The target is a bacterial response regulator receiver domain-containing protein: MAIKILIVDDEKAILSLLHRILTKFDFAVDVAESGEEGIHKILKTTYDLILTDIKMPGMSGGDLLNYVKVKVDQSLPVIAMSGTPWLFENSNFDAVIAKPFSKEELLEVMSRFVQITEP

The starting binder is a nanobody, numbered sequentially along its chain: QVQLQESGGGLVQPGGSLRLSCAASGFTFSTRLMSWVRQAPGEGREWVSSISGSDGYTQYADSVKGRFTIARDNVKNTLYLLMDSLKSDDTAVYYCARLRAPWSADSWGQGTQVTVSS

Structure prediction before any mutation:
Amino acid sequence: MAIKILIVDDEKAILSLLHRILTKFDFAVDVAESGEEGIHKILKTTYDLILTDIKMPGMSGGDLLNYVKVKVDQSLPVIAMSGTPWLFENSNFDAVIAKPFSKEELLEVMSRFVQITEP
Amino acid sequence: QVQLQESGGGLVQPGGSLRLSCAASGFTFSTRLMSWVRQAPGEGREWVSSISGSDGYTQYADSVKGRFTIARDNVKNTLYLLMDSLKSDDTAVYYCARLRAPWSADSWGQGTQVTVSS
């Protein structure tokens, strides 16, 4: 049974790139273009990990984090992507990945929470 | 085939210490997310701790933080759980598990009994 990942980012190009990368590693990947769409998907589907941008119009990645940890499942890993990761060192995110990041950096952080299957 | 064999359980007094071991074979141990899970009599399974294969990142349940330490030896293909300051509530069968995700194990050991009583 495939490990299911939700990617939340308001930039479609980032969603497309990350979808392609993670699908190569046998993840089942859904994408959302906003925090609100992300919540809608989380309510319909059980995910093993959420990867979210922090700075998005409307609902931020921090708002999404709070919703997930309080209303859904506090054990569900939520990893943030940020150009200013030092601002979130004391946050409740399970990890924060500094932008820009490589495929290898992303997979290393994800491997703390889900098993990576090499293609 | 994947094999996980726990050992090191036993009877210990409150405040005591134990070291559990899990010998792994049949897969590439060094790359796998590994965990300890316990089951007390009449209760469901409770996740205790996990350790990643890549950078050795560790996580602990709140109930054991500061008292238990998970470790791995990738040369000997062995997972450890060092348990200090044991309490009666720690009495359980302890299982070694190979994880896919936090709540999704794909292989289990036979378990080792830990009993904490005065």

Nothing here is measured in a lab: the structures and the effect of every mutation are computed predictions.

The first variant is R32->D + W103->Y. Binder R32, in CDR1, hydrogen-bonds to and rests against target Q115, and binder W103, in CDR3, does the same with target S75. Does predicted binding drop?

Result: Yes, sharply, so the start remains the running best. The variant cannot be placed reliably on the target, and neither mutation can be blamed alone.

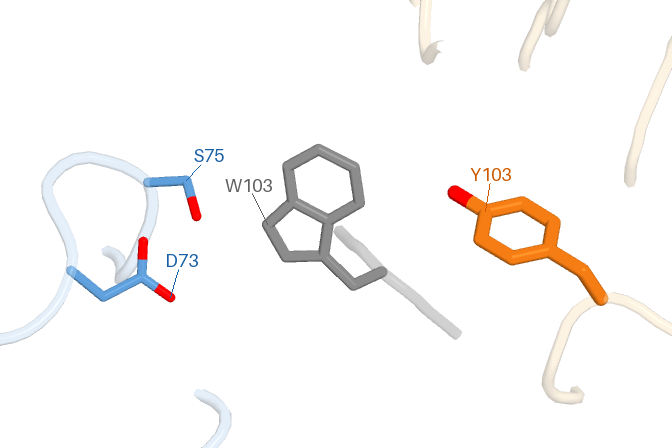
W103->Y overlaid on the earlier pose, with the old side chain gray, the new one orange and target D73 and S75 blue. Dashes in these pictures mark polar contacts in a single prediction; the text follows the consensus of the predictions, so the two can differ.

Binder L33, in CDR1, lies against target V114 and makes a backbone hydrogen bond to Q115. Binder D55, in CDR2, forms a salt bridge with target R112 and sits near another acid, target E108. Does L33->V + D55->G make a better predicted binder?

Result: No, a far worse one, with no dependable pose. Valine's shorter reach, the missing aspartate side chain or both could be responsible.

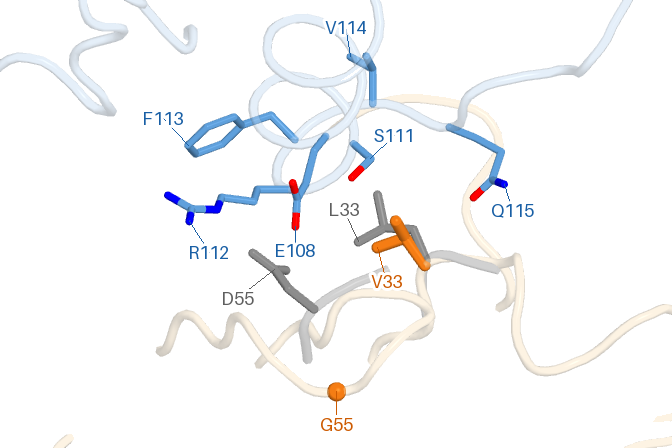
L33->V + D55->G overlaid on the earlier pose, near target E108, R112, V114 and Q115.

L33->R + Q59->Y changes the binder's leucine beside target V114 and its CDR2 glutamine against target F113. Is this a predicted gain in affinity?

Result: No, predicted affinity falls steeply, and the placement is uncertain. A long, charged side chain may fit poorly beside nonpolar V114, though the two mutations are not separated.

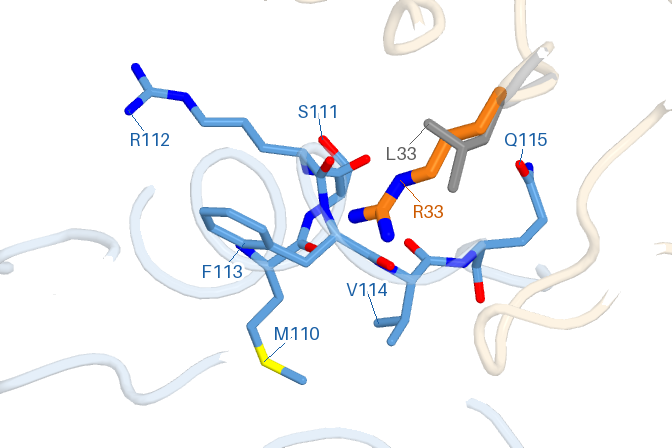
L33->R overlaid on the earlier pose, beside target M110 through Q115.

D55->Y replaces the binder's acidic partner for target R112 with an aromatic ring. Is this variant expected to keep, gain or lose binding?

Result: It is likely to lose binding. No trustworthy pose emerges, but tyrosine has neither the charge nor the compact shape of aspartate, and the starting interface may depend on that combination.

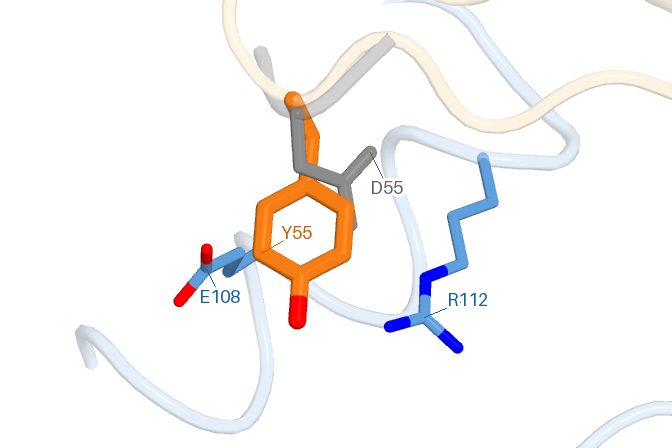
D55->Y overlaid on the earlier pose, with target E108 and R112.

R32->S shortens the binder side chain that lies along target Q115 and hydrogen-bonds to it. Would skipping this variant mean missing a better predicted binder?

Result: No, predicted binding declines. The new contacts are uncertain, but serine is probably too short to cover Q115 as arginine does. The same could apply to the aspartate tried here earlier.

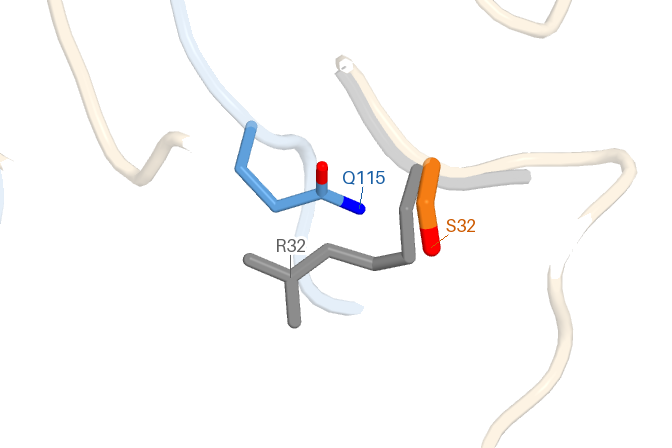
R32->S, with target Q115.

L33->S + R100->F alters two loops. Binder L33 touches target V114, while binder R100, in CDR3, rests on target M1 and I3 and hydrogen-bonds to the M1 backbone. Both also bond to target Q115 through their own backbones. Does the pair help predicted binding, hurt it or leave it alone?

Result: It hurts badly, and the binder finds no convincing position. Serine gives up most of leucine's nonpolar surface, and phenylalanine cannot donate arginine's side-chain hydrogen bonds. Either loss might be enough.

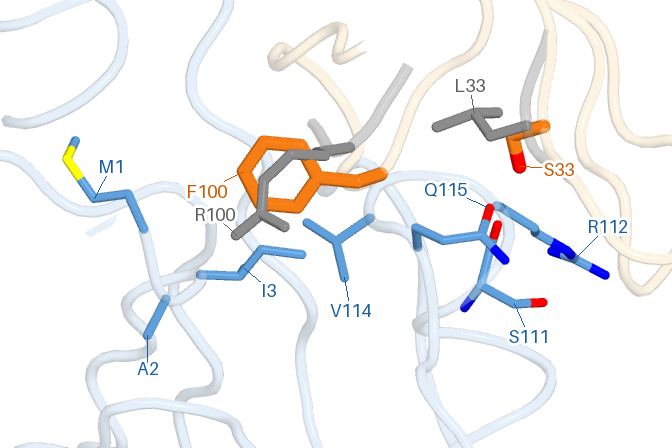
L33->S + R100->F overlaid on the earlier pose, near target M1, I3, V114 and Q115.

Binder T31, in CDR1, makes a backbone hydrogen bond to target Q115. With T31->R, does predicted binding drop?

Result: Yes, it drops a long way, leaving no reliable pose. Arginine has the same backbone groups as threonine, so the old contact does not explain the loss.

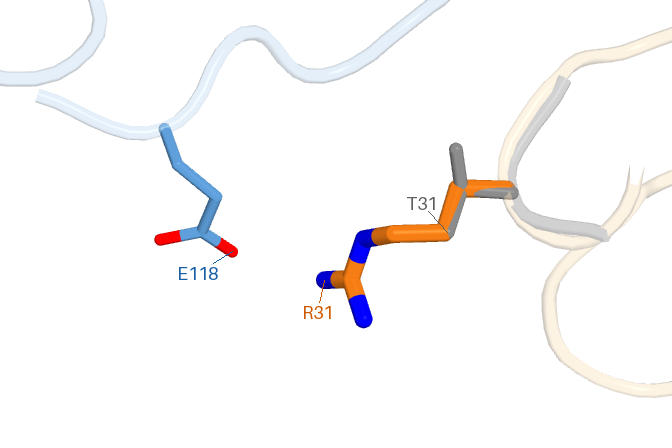
T31->R overlaid on the earlier pose, with target E118.

L33->Y puts a large ring in place of the binder leucine that meets target V114 and bonds through its backbone to Q115. Does it make a better predicted binder?

Result: No, a much worse one, whose contacts cannot be read with confidence. Because this mutation comes alone, it shows that position 33 is sensitive in itself. Together with the paired variants carrying valine, arginine and serine, it suggests a site suited to leucine's size and shape as well as its nonpolar character.

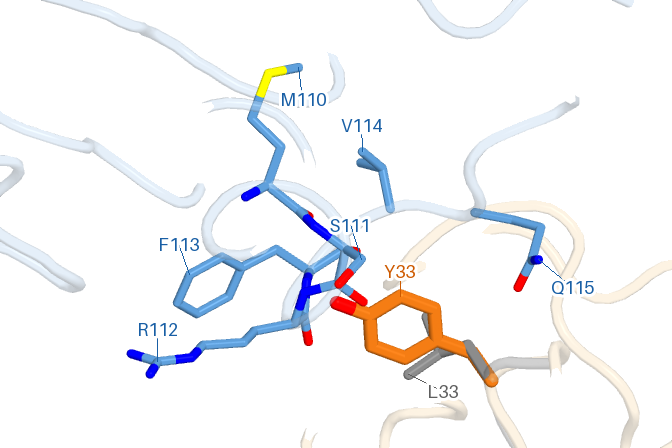
L33->Y overlaid on the earlier pose, beside target M110 through Q115.

D55->E lengthens by one carbon the binder acid that pairs with target R112 near E108. Is it predicted to raise affinity?

Result: No, predicted affinity is greatly reduced, and the modelled arrangement is doubtful. The charge is unchanged, so charge alone seems insufficient in the starting design. The extra length may misalign the salt bridge or bring the acid nearer to E108.

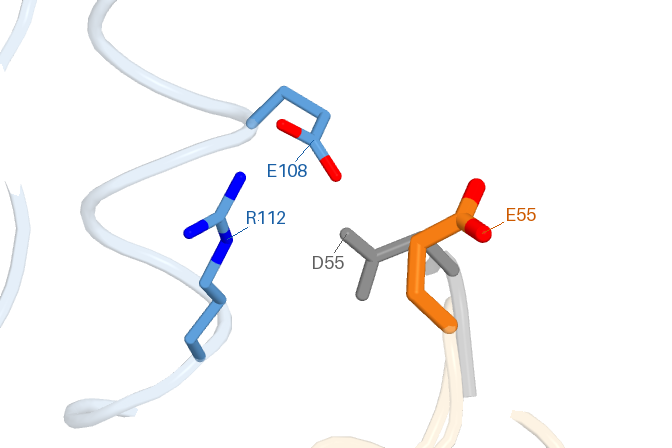
D55->E, with target E108 and R112.

Binder P102, in CDR3, sits against target P77. Is P102->I expected to keep, gain or lose binding?

Result: It is likely to gain binding, and it becomes the running best. Binder I102 lies against target F113, and their backbones form a hydrogen bond. Proline has no backbone NH and restricts the shape of a loop, so replacing it plausibly lets CDR3 make this pairing.

Other contacts shift too. Binder Q59 now hydrogen-bonds to the backbone of target R112, and binder W103 to the backbone of target S75. Binder R100 leaves target I3 and gains a salt bridge with target D48.

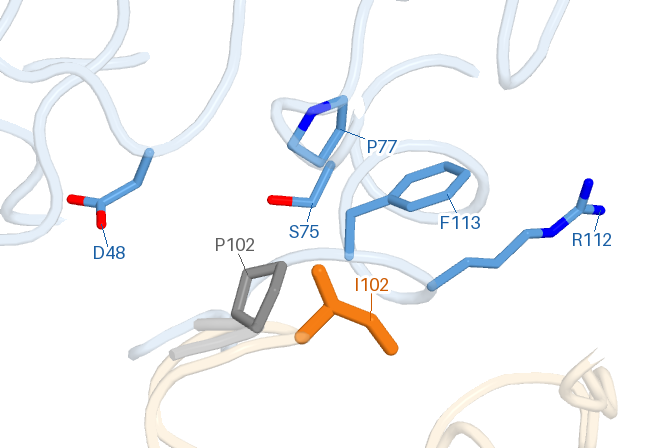
P102->I, with target D48, S75, P77, R112 and F113.

With I102 carried forward, binder W103 rests on target S75 and hydrogen-bonds to its backbone. Would leaving out W103->Y mean missing a better predicted binder?

Result: Yes, it is predicted to bind better, and Y103 joins I102 in the running best. Tyrosine still touches S75 but loses the hydrogen bond, so the contacts do not explain the gain. A smaller ring may simply fit more easily. This mutation was also in the first variant, a reminder that a poor pair says little about each member.

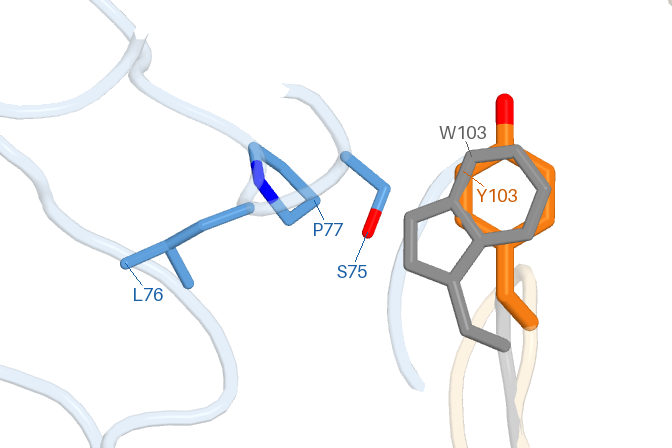
W103->Y, with target S75, L76 and P77.

Binder S52, in CDR2, only grazes target S111 and R112, and binder D106, in CDR3, has no lasting contact with the target. How does S52->H + D106->L rate for predicted binding: helpful, harmful or neutral?

Result: Very harmful, with no pose worth trusting. Histidine may be too bulky for the space around the serine, or losing the aspartate may disturb CDR3. This variant cannot distinguish the two.

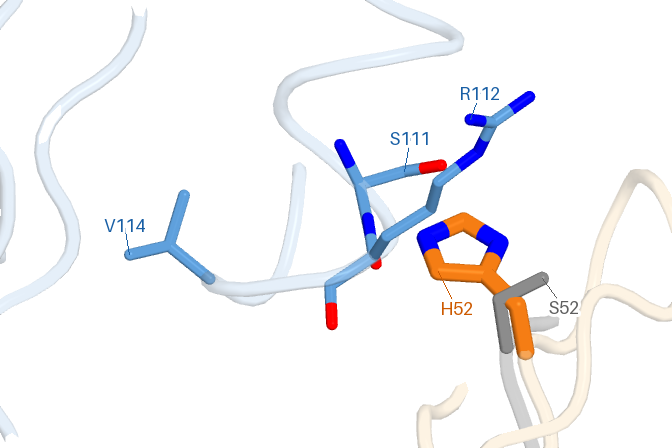
S52->H overlaid on the earlier pose, with target S111, R112 and V114.

Binder Y57, in CDR2, lies against target R112. Does Y57->N lower predicted binding?

Result: Yes, by a wide margin. Binder N57 still touches R112, so merely keeping the contact is not enough. An aromatic ring offers arginine a broad face and can attract its positive charge, which a small amide probably cannot match.

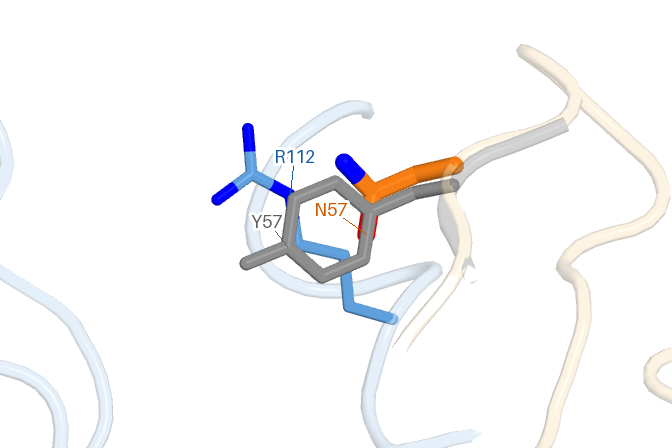
Y57->N, with target R112.

Binder L99, in CDR3, just brushes target Q115. Does L99->A make a better predicted binder?

Result: No, it is about the same, and the running best keeps leucine. Alanine makes an equally faint contact with Q115, which suggests that the rest of the leucine side chain adds little to the interface.

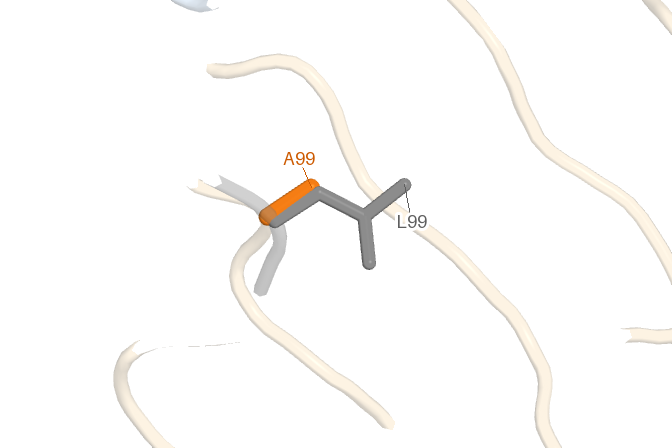
L99->A, with no target residue near enough to be drawn.

In the running best, binder R100 hydrogen-bonds to the backbones of target M1 and A2, forms a salt bridge with D48 and pairs backbone to backbone with Q115. Is R100->K a predicted gain in affinity?

Result: No, it reduces predicted affinity. Lysine keeps the backbone bond to Q115 and touches target I3, but the salt bridge and the bonds to M1 and A2 are gone. Arginine's flat guanidinium group can donate hydrogen bonds in several directions at once, and that geometry seems to matter beyond the positive charge.

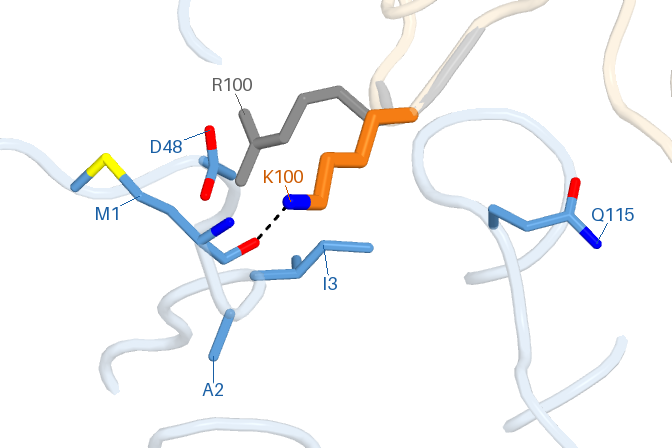
R100->K, with target M1, A2, I3, D48 and Q115.

Binder T58, in CDR2, makes no consistent contact with the target, and binder Y103 rests on target S75. Is T58->P + Y103->R expected to keep, gain or lose binding?

Result: It is likely to gain binding, and both mutations enter the running best alongside I102. Binder R103 forms a salt bridge with target D73, hydrogen-bonds to the backbone of Y47 and lies along S75 and L76. Elsewhere, binder L33 adds contacts with target R112 and F113, and binder R100 touches target I3 again.

Arginine's reach to an acid that tyrosine left unpaired is a plausible reason. However, although P58 stays clear of the target, it could stiffen CDR2, so the credit belongs to the pair.

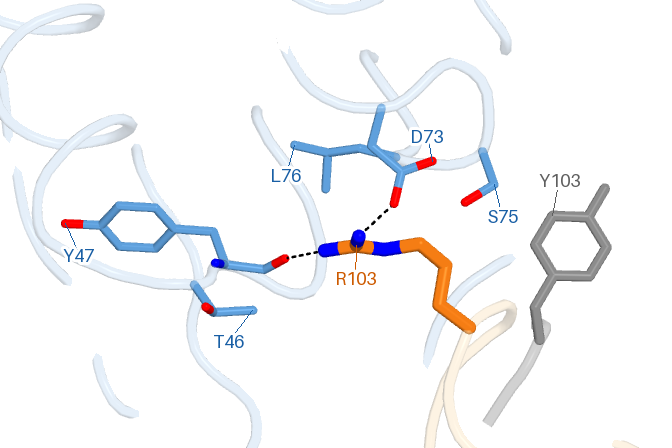
Y103->R, with target T46, Y47, D73, S75 and L76.

Binder Q59 hydrogen-bonds to the backbone of target R112 and leans on F113, while binder L99 lightly touches target Q115. Would passing over Q59->K + L99->P mean missing a better predicted binder?

Result: No, predicted binding declines severely, and the binder shifts on the target. Binder K59 still touches F113 but now forms a salt bridge with target D94, close to the like charge of target K69. Binder P99 has no stable contact. In the framework, binder W47 meets target S75 and binder D62 meets target Q74.

Meanwhile, binder T31 and L33 lose their backbone bonds to Q115, and L33 leaves R112. The new salt bridge apparently cannot make up for these losses. Lysine may draw the binder aside, proline may distort CDR3, or both.

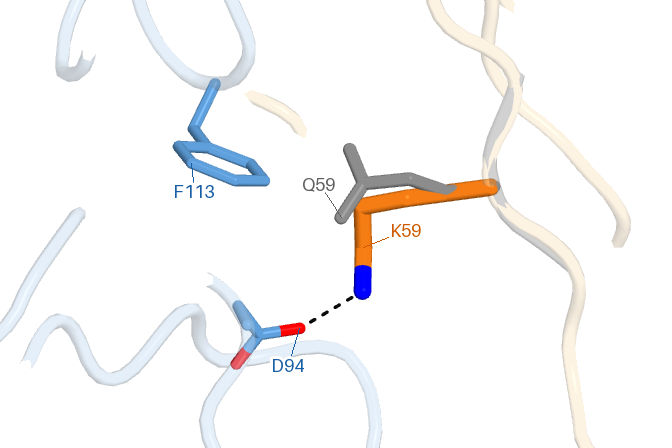
Q59->K, with the old binder overlaid on the new pose beside target D94 and F113.

In the running best, binder D55 lies against the like-charged target E108 and no longer forms a salt bridge with R112. Is D55->E helpful, harmful or neutral for predicted binding here?

Result: Neutral, so aspartate stays. Glutamate touches E108 in the same way. This mutation was very costly in the starting design, perhaps because there was then a salt bridge to disturb and less support from the rest of the interface. The effect of a mutation depends on the design that receives it.

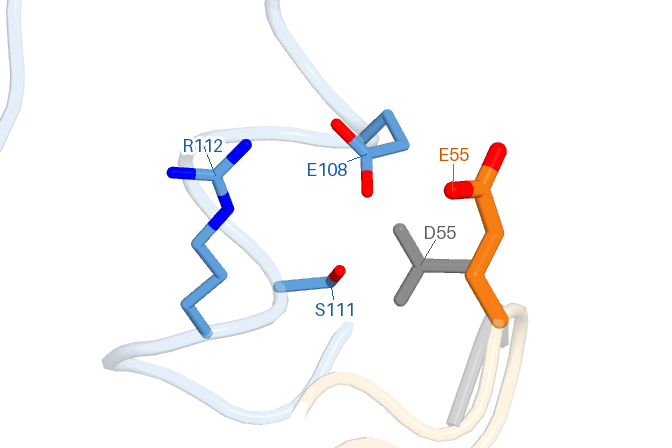
D55->E, with target E108, S111 and R112.

Binder R100 now hydrogen-bonds to the backbone of target A2, touches I3, forms a salt bridge with D48 and pairs its backbone with that of Q115. Does predicted binding drop with R100->E?

Result: Yes, drastically, and no credible pose remains. Glutamate would face D48 with a like charge and could not donate the bond to A2. As with lysine, the likely loss is arginine's particular set of interactions.

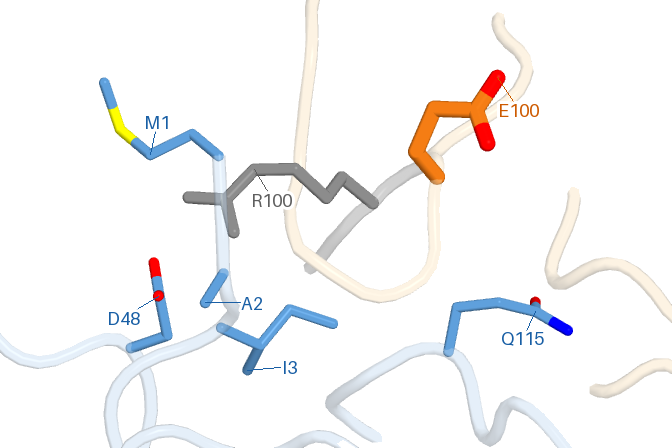
R100->E overlaid on the earlier pose, with target M1, A2, I3, D48 and Q115.

The best design overall differs from the start by T58->P + P102->I + W103->R. It is predicted to bind far better than the start, and its interface is modelled with confidence.

Its sequence is: QVQLQESGGGLVQPGGSLRLSCAASGFTFSTRLMSWVRQAPGEGREWVSSISGSDGYPQYADSVKGRFTIARDNVKNTLYLLMDSLKSDDTAVYYCARLRAIRSADSWGQGTQVTVSS

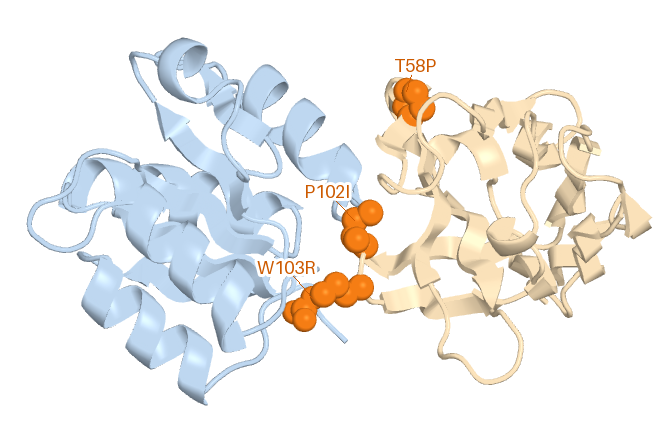
The whole final complex, with the target pale blue, the binder pale orange and the side chains that differ from the start as orange spheres.

The predictions favor a binder that holds the target from S111 to Q115, where a helix runs into a loop, while CDR3 reaches the target acids D48 and D73. Backbone hydrogen bonds supply much of this grip: binder positions 31, 33 and 100 bond to target Q115, and position 102 bonds to target F113.

In CDR3, they favor arginine at 100 for target D48 and the N-terminal backbone, and nonpolar isoleucine over proline at 102. At 103, tyrosine is preferred to tryptophan, and an arginine reaching target D73 does better still, though it is seen only together with P58. In CDR1, they favor threonine at 31, a long arginine at 32 along target Q115, and leucine at 33 against target R112, F113 and V114. In CDR2, they favor an aromatic ring at 57 against target R112, and the best design keeps S54 and Q59 for hydrogen bonds to target S111 and the R112 backbone.

Binder position 99 tolerates alanine, and position 55 tolerates glutamate in the final design but not in the starting one. The predictions argue against replacing R100, even with lysine, against resizing L33, against shortening R32 or Y57, and against arginine at 31. They also disfavor combinations that pull CDR1 away from target Q115, even when a new salt bridge appears elsewhere.